# Design review: an antibody Fv against a DUF3562 protein

The starting design is an antibody Fv that sits on a mostly helical surface of a DUF3562 domain-containing protein from Micrococcales.

Target: MSLEEELKAVAKVVDRLAERFPHIPRASIERAVLDEHTALDGSPIRDFVPVLVERGARGRLRGHAASGDA

Starting design: VH: EVQLVQSGAEVKKPGESLKISCKGSGYTFANYYIGWVRQMPGKGLEWMGIIYPGNSDTRYSPSFQGQVTISADKSISTAYLQWSSLKASDTAMYYCARLINSSLAMEFWGQGTLVTVSS VL: DIVMTQSPDSLAVSLGERATINCKSSQSLAPYYSSGSLLAWYQQKPGQPPKLLIYWTSRRESGVPDRFSGSGSGTDFTLTISSLQAEDVAVYYCQQPSLSSSTFGQGTKVEIK

Predicted complex (target, then binder):
Amino acid sequence: MSLEEELKAVAKVVDRLAERFPHIPRASIERAVLDEHTALDGSPIRDFVPVLVERGARGRLRGHAASGDA
Amino acid sequence: EVQLVQSGAEVKKPGESLKISCKGSGYTFANYYIGWVRQMPGKGLEWMGIIYPGNSDTRYSPSFQGQVTISADKSISTAYLQWSSLKASDTAMYYCARLINSSLAMEFWGQGTLVTVSS
Amino acid sequence: DIVMTQSPDSLAVSLGERATINCKSSQSLAPYYSSGSLLAWYQQKPGQPPKLLIYWTSRRESGVPDRFSGSGSGTDFTLTISSLQAEDVAVYYCQQPSLSSSTFGQGTKVEIK
Repeated sequence: MSLEEELKAVAKVVDRLAERFPHIPRASIERAVLDEHTALDGSPIRDFVPVLVERGARGRLRGHAASGDA
Repeated sequence: EVQLVQSGAEVKKPGESLKISCKGSGYTFANYYIGWVRQMPGKGLEWMGIIYPGNSDTRYSPSFQGQVTISADKSISTAYLQWSSLKASDTAMYYCARLINSSLAMEFWGQGTLVTVSS
Repeated sequence: DIVMTQSPDSLAVSLGERATINCKSSQSLAPYYSSGSLLAWYQQKPGQPPKLLIYWTSRRESGVPDRFSGSGSGTDFTLTISSLQAEDVAVYYCQQPSLSSSTFGQGTKVEIK
């Protein structure tokens, strides 16, 4: 998987999470995704990066939604 | 500590070849993009291109495509910038930098290699 | 190619005062995500390599003082130094990072008035 393909796949993660968490601002979703993606910089195996980013960001956003953030 | 150490200053004549180096340490070299930037005397920064040493995926600015070669040897954690035939207009400071892969910003920079090409 | 134009070309600011540098792109920077562009800011002091200050429009690099902040969207971006220090005398560059055709602004020289 090229970096371009990886970046496109991660952008699609944002779209999926926005559907799952329609009450969380898109900017907050994008920040969570970027933080998880950047944390995987330098990982030697890249094919799972979009899956790992989605899992990590989803967990982060479930905590955000449960807090009832206003 | 992440460090990028570049080869020393070069004084060359037009038509000569040159290969300068950028050695990375303190991180897994193969897993981060390395970019090259030119700065002509008294001028701003120019993006030349990037390489991912893990698979040698190499991209060039349109302005530099065909003018230079970017390469890497991951076994010795070293990236290279090379010319087959230098011109006087190649006189500049050349920097390498390690990217943040996810944002493509240039986070860690080498000290620079001054290349002087004069008749 | 996306042209990055900075203003002003040079700026003189008294110690402790605010310095503001603008960066304008010739096209809207296509964000990876809709909330932010991959815009970066660099500081370069005489005889030194550039130093990353800000990436992704507003995220401060580790070790960069809080007085540096970035903002903007679309085509218009700003680097702000809230209280200029003597060590902030430098040339500042914006960059639109890209895998294929990244470009820098022409630079803004910041000096003490």

All structures and effects here are computed predictions, unconfirmed by experiment. H: and L: mark heavy- and light-chain residues, numbered sequentially along each chain; target residues have no prefix.

CDR-L1 lays two tyrosines against hydrophobic helix residues, while two serines hydrogen-bond around R26 and E30. CDR-L2 covers L34. The heavy chain reaches L3, E4, H37, T38 and the loop at D41 and G42. Each variant builds on the running best, and its mutations carry forward only if predicted binding improves.

## L:Y32F and L:W56K

L:Y32 rests against L7, and L:W56 against L34. Relative to the running best, the pair is predicted to bind worse. The variant has no reliable pose, so contacts cannot explain this, though lysine is plausibly a poorer partner for leucine than tryptophan is.

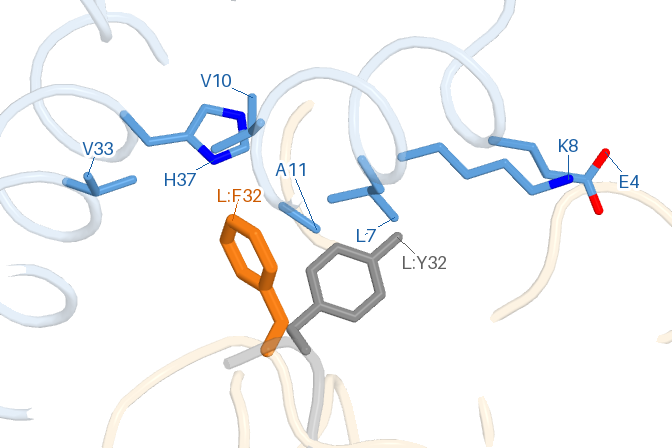
L:Y32F near L7, K8 and A11, with the old side chain gray, the new one orange and target residues blue. Each close-up shows one of several predicted models, with close polar atoms joined by dashes; only those that persist from model to model count as bonds in the text.

## H:N55D, L:Y32F and L:R59Y

H:N55 has no stable contact, and L:Y32 touches L7. L:R59 meets L34 and forms a salt bridge with D35, but lies near the positive R31. Incorporating these mutations is expected to leave affinity about the same.

H:D55 stays uninvolved, and L:F32 keeps L7 without the hydroxyl. L:Y59 lies against R31 and L34, perhaps offsetting the lost salt bridge with packing and less repulsion.

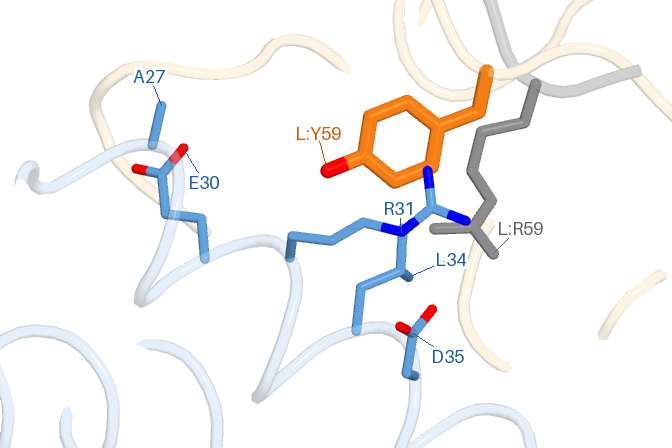
L:R59Y beside R31, L34 and D35.

## L:S34T and L:R59Y

L:S34 hydrogen-bonds to R26 and E30, while L:R59 pairs with D35. For this variant, predicted binding is essentially unchanged. Threonine retains a hydroxyl and bonds to both partners, and L:Y59 again meets R31 and L34, suggesting a roughly even trade.

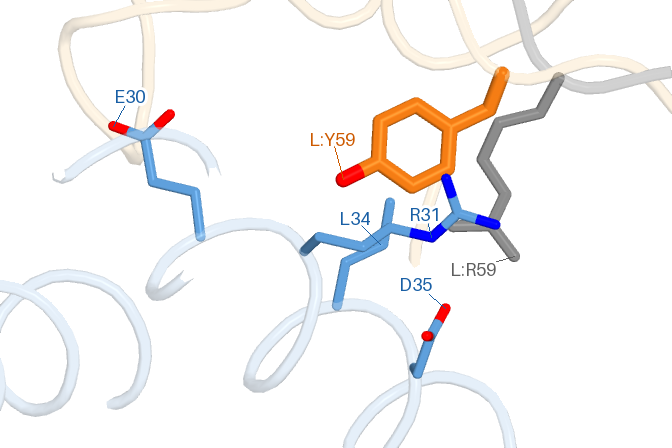
L:R59Y with E30, R31, L34 and D35.

## H:N101S, L:G36I and L:S101P

H:N101 bonds to D41 through its backbone, L:G36 only grazes E30, and L:S101 has no lasting contact. In the modelled complex, this variant binds far more favorably and becomes the running best.

H:S101 keeps the backbone bond, and L:P101 stays off the target. L:I36 now packs against E30 and L34, and H:L104 gains L3 and L7. Added hydrophobic burial probably outweighs the loss of two other hydrogen bonds to D41, but no single mutation can take the credit.

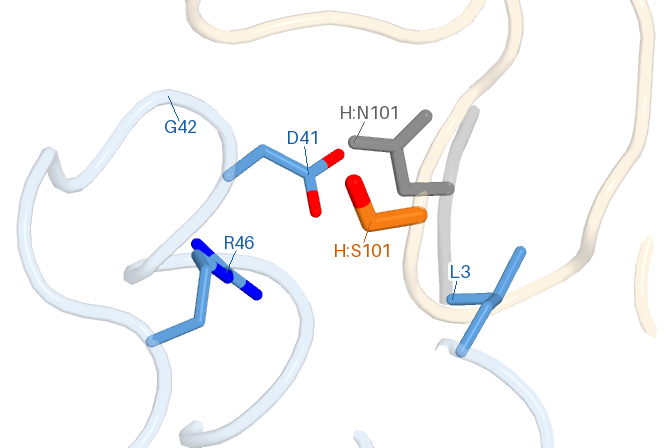
H:N101S near D41 and G42.

## H:L104F and L:S34G

H:L104 spans L3 and L7, and L:S34 holds E30 through its side chain and backbone. With these mutations, the binder is predicted to hold the target less tightly. H:F104 touches only L3, and L:G34 hardly reaches E30. The ring may fit less well than leucine, and glycine may loosen CDR-L1.

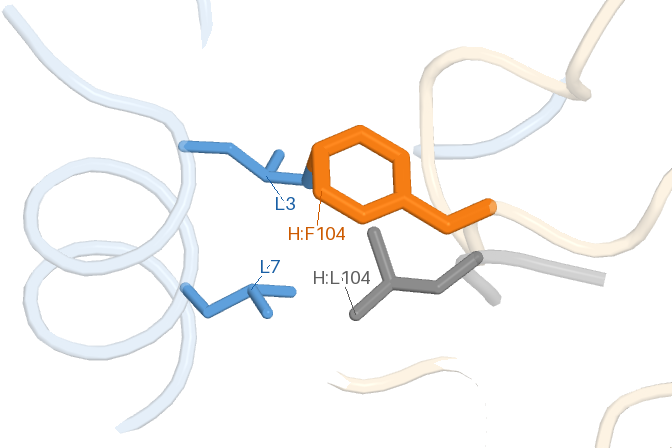
H:L104F beside L3 and L7.

## H:Y33K and L:S34P

H:Y33 leans on L3, and L:S34 bonds to E30. Relative to the running best, the variant is computed to bind worse. Lysine loses L3, and proline only brushes R26 and E30. Proline has neither a hydroxyl nor a backbone NH to donate, which likely explains the missing E30 bonds.

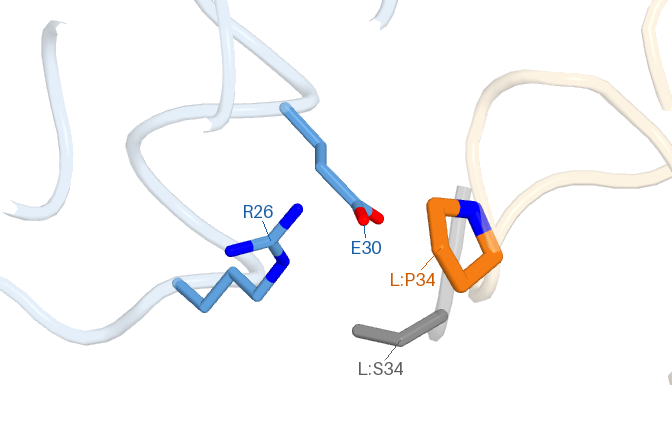
L:S34P near R26 and E30.

## L:Y32T and L:I36F

L:Y32 covers L7 and K8, while L:I36 covers E30 and L34. Incorporating both mutations is predicted to reduce affinity sharply. Threonine just skims L7 and A11, phenylalanine finds no stable contact, and H:L104 loses L7. One replacement seems too short and the other poorly shaped for its site.

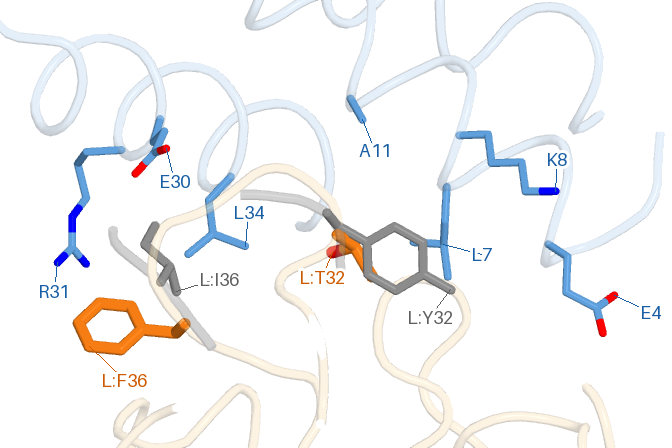
L:Y32T and L:I36F with L7, K8, E30 and L34.

## H:Y32F, H:S102R and H:L104F

H:Y32 lies on D41 and G42. H:S102 sits against H37 and bonds to T38, and H:L104 touches L3 and L7. For this set, predicted binding deteriorates greatly.

H:F32 preserves its contacts, while H:F104 again loses L7. H:R102 gains a salt bridge with E6 but leaves T38 and approaches the positive R46. CDR-L1 also loses backbone bonds to E30, so the added bulk may shift the whole fit.

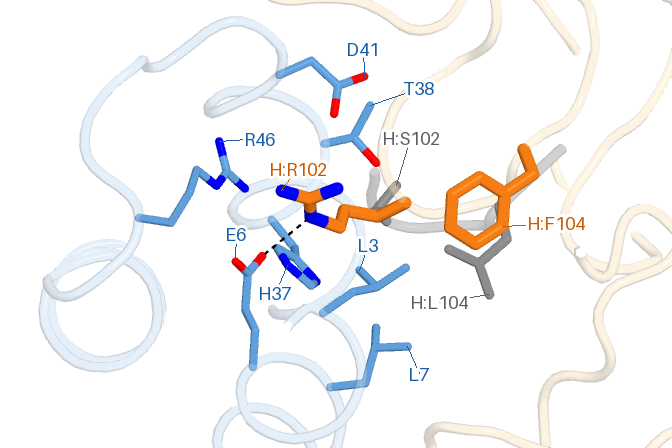
H:S102R and H:L104F among L3, E6, L7, H37 and R46.

## H:S102V, H:L104I and L:R59E

H:S102 bonds to T38, H:L104 contacts L3 and L7, and L:R59 engages L34 and D35. In the computed complex, this variant binds less favorably than the running best.

Both heavy-chain replacements keep their packing, although valine cannot bond to T38. L:E59 pairs with R31 but gives up L34 and D35. Since tyrosine kept L34 and was tolerated here, that lost packing may contribute.

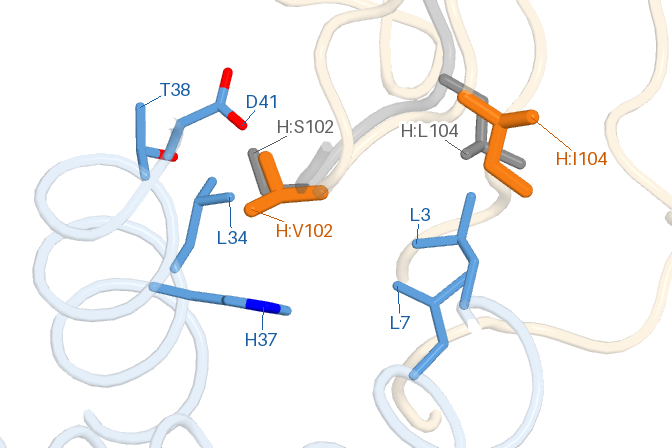
H:S102V and H:L104I near L3, L7, H37 and T38.

## H:Y32S, H:Y33D and H:S101I

H:Y32 contacts D41 and G42, H:Y33 contacts L3, and the H:S101 backbone bonds to D41. With these mutations, the binder is expected to bind far less tightly. No dependable pose emerges, so blaming the removal of two aromatic rings is only a guess.

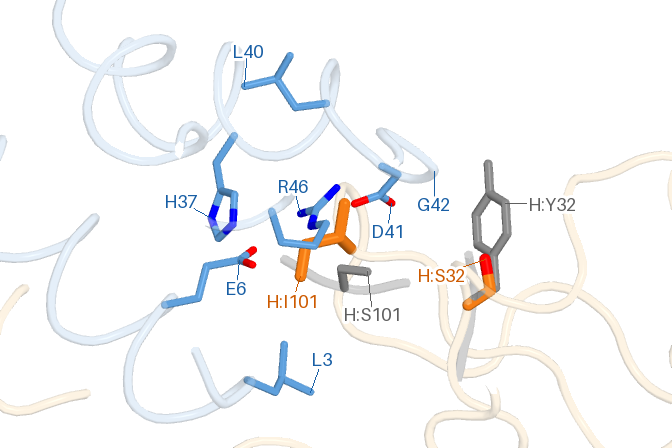
H:S101I and H:Y32S, overlaid on the earlier design's pose, near D41 and G42.

## L:S34H and L:I36G

L:S34 bonds to E30, and L:I36 rests on E30 and L34. Relative to the running best, predicted binding is worse. Histidine scarcely meets E30, and glycine makes no consistent contact. This fits a useful role for the isoleucine, although the serine's bonds disappear at the same time.

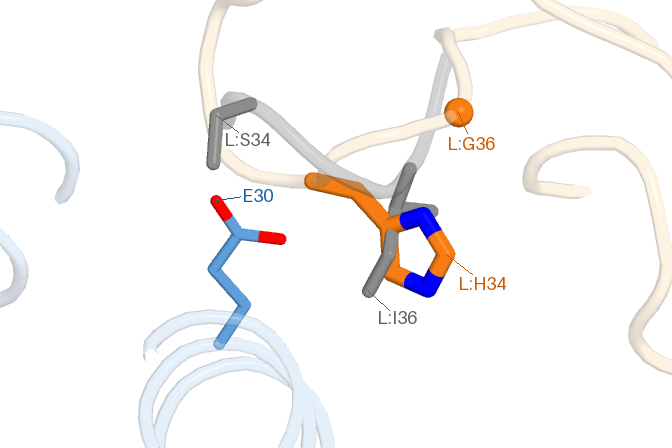
L:S34H and L:I36G near E30, with the old binder overlaid on the new pose.

## H:S102G and L:Y55L

H:S102 touches H37 and bonds to T38; the framework residue L:Y55 has no regular contact. Incorporating the pair is predicted to leave affinity about level.

Glycine makes only glancing contact, and L:L55 stays uninvolved. L:Y33 and L:L38 pick up L34, which may compensate. The T38 bond therefore seems dispensable in this setting.

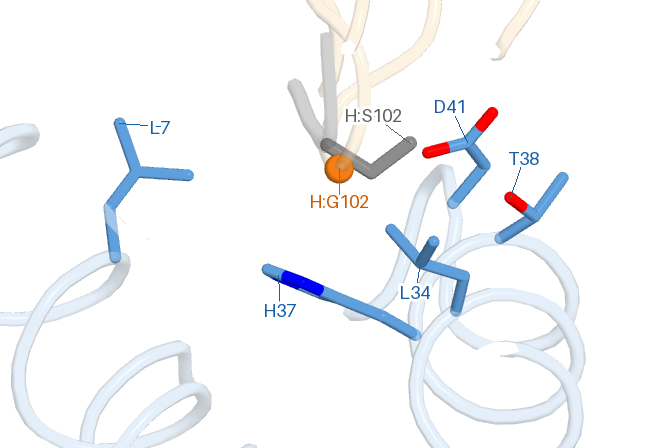
H:S102G beside H37, T38 and D41.

## L:P31Q and L:S34E

L:P31 makes no sustained contact, while L:S34 bonds to E30. For this pair, predicted binding improves, and the variant becomes the running best.

L:E34 packs against R26 and forms a salt bridge with it, keeping the backbone bond to E30. That attraction plausibly outweighs repulsion from E30. L:Q31 remains off the target, though removing proline could affect the loop.

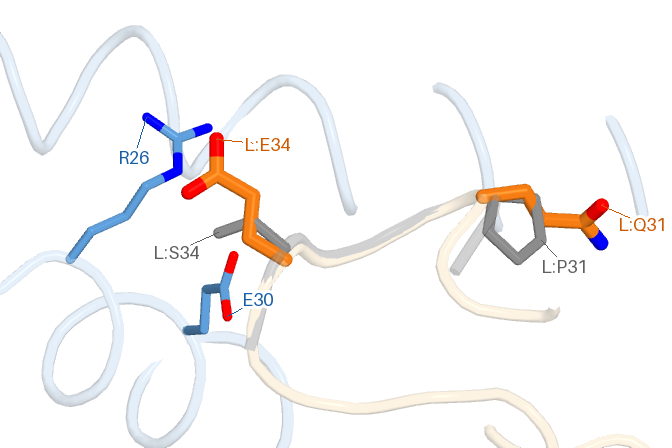
L:S34E and L:P31Q with R26 and E30.

## L:Y33L, L:W56E and L:R59K

L:Y33 reaches A11, V14, E30 and V33. L:W56 and L:R59 share L34, and the arginine also pairs with D35. In the modelled complex, the variant binds less favorably than the running best.

L:L33 touches only E30 and L34, apparently too short to span the tyrosine's patch. L:E56 pairs with R31 and L:K59 with D35, but each also lies near a like charge, which may cancel the benefit.

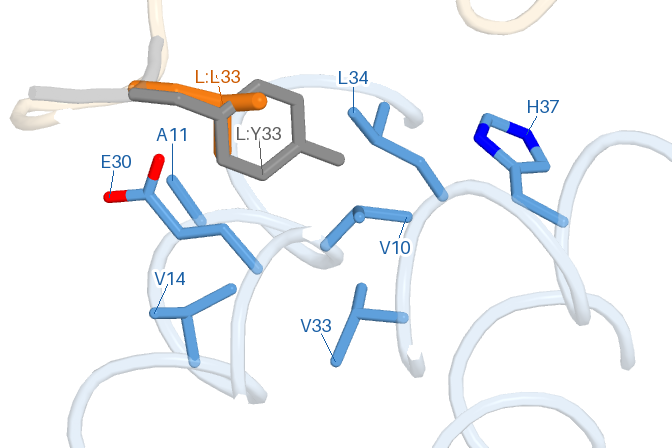
L:Y33L among A11, V14, E30, V33 and L34.

## H:N31K and L:Y32V

H:N31 bonds to the G42 backbone and touches P44; L:Y32 covers L7, K8 and A11. With both mutations, the binder is predicted to bind much less tightly. Lysine keeps only P44, and valine loses K8. Either loss may matter, and the result echoes the variant carrying L:Y32T.

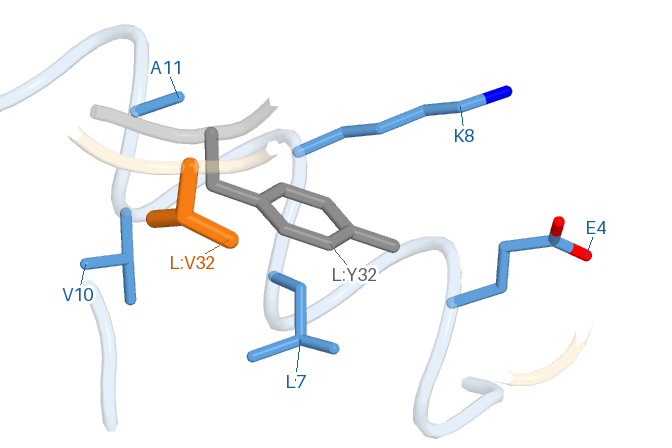
L:Y32V near L7, K8 and A11.

## H:I100D, L:E34A and L:S100N

H:I100 grazes D41, L:E34 pairs with R26, and L:S100 brushes E4. Relative to the running best, the variant is expected to bind worse. L:N100 gains a hydrogen bond to E4, but alanine loses R26 and H:D100 puts a negative charge beside D41. The electrostatic costs probably dominate.

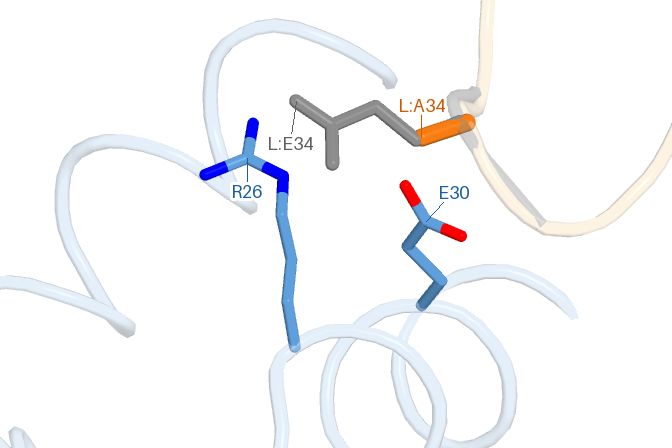
L:E34A beside R26 and E30.

## The design with H:N101S, L:P31Q, L:S34E, L:G36I and L:S101P

The overall best carries these five mutations. It is predicted to bind far better than the start, with moderate confidence in the modelled interface.

Final design: VH: EVQLVQSGAEVKKPGESLKISCKGSGYTFANYYIGWVRQMPGKGLEWMGIIYPGNSDTRYSPSFQGQVTISADKSISTAYLQWSSLKASDTAMYYCARLISSSLAMEFWGQGTLVTVSS VL: DIVMTQSPDSLAVSLGERATINCKSSQSLAQYYESISLLAWYQQKPGQPPKLLIYWTSRRESGVPDRFSGSGSGTDFTLTISSLQAEDVAVYYCQQPSLSPSTFGQGTKVEIK

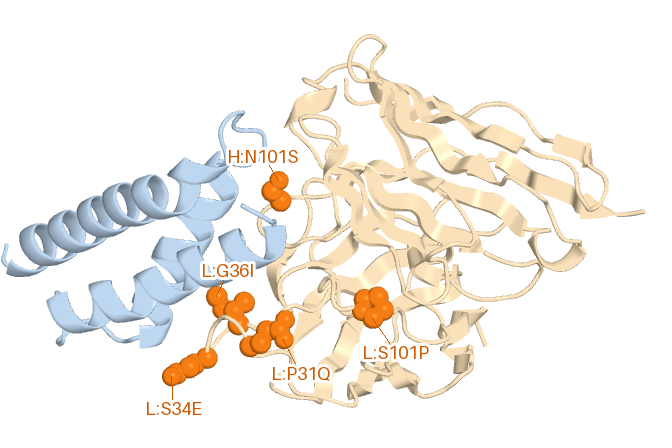
The final complex, with the target pale blue, the binder pale orange and side chains that differ from the start as orange spheres.

## What this target wants

Because every variant combines mutations, preferences at single positions are inferences. On the helices, the predictions favor aromatic rings at L:32 for L7, K8 and A11, at L:33 for V14 and V33, at L:56 for L34, and at H:33 for L3. Branched aliphatic side chains fill in, with isoleucine at L:36 and leucine at H:104.

Around that packing, they favor glutamate at L:34 facing R26, CDR-L1 hydrogen bonds to E30, asparagine at H:31 for G42, and small residues at H:101 and H:102. L:59 accepts arginine or tyrosine. H:R59 pairs with E4 but is untested.

The predictions argue against shrinking the contact aromatics or replacing them with charges, placing phenylalanine at L:36 or H:104, enlarging H:102, stripping L:34 of its polar contacts, and adding an acid beside D41. A new salt bridge does not appear to rescue a variant that gives up established packing.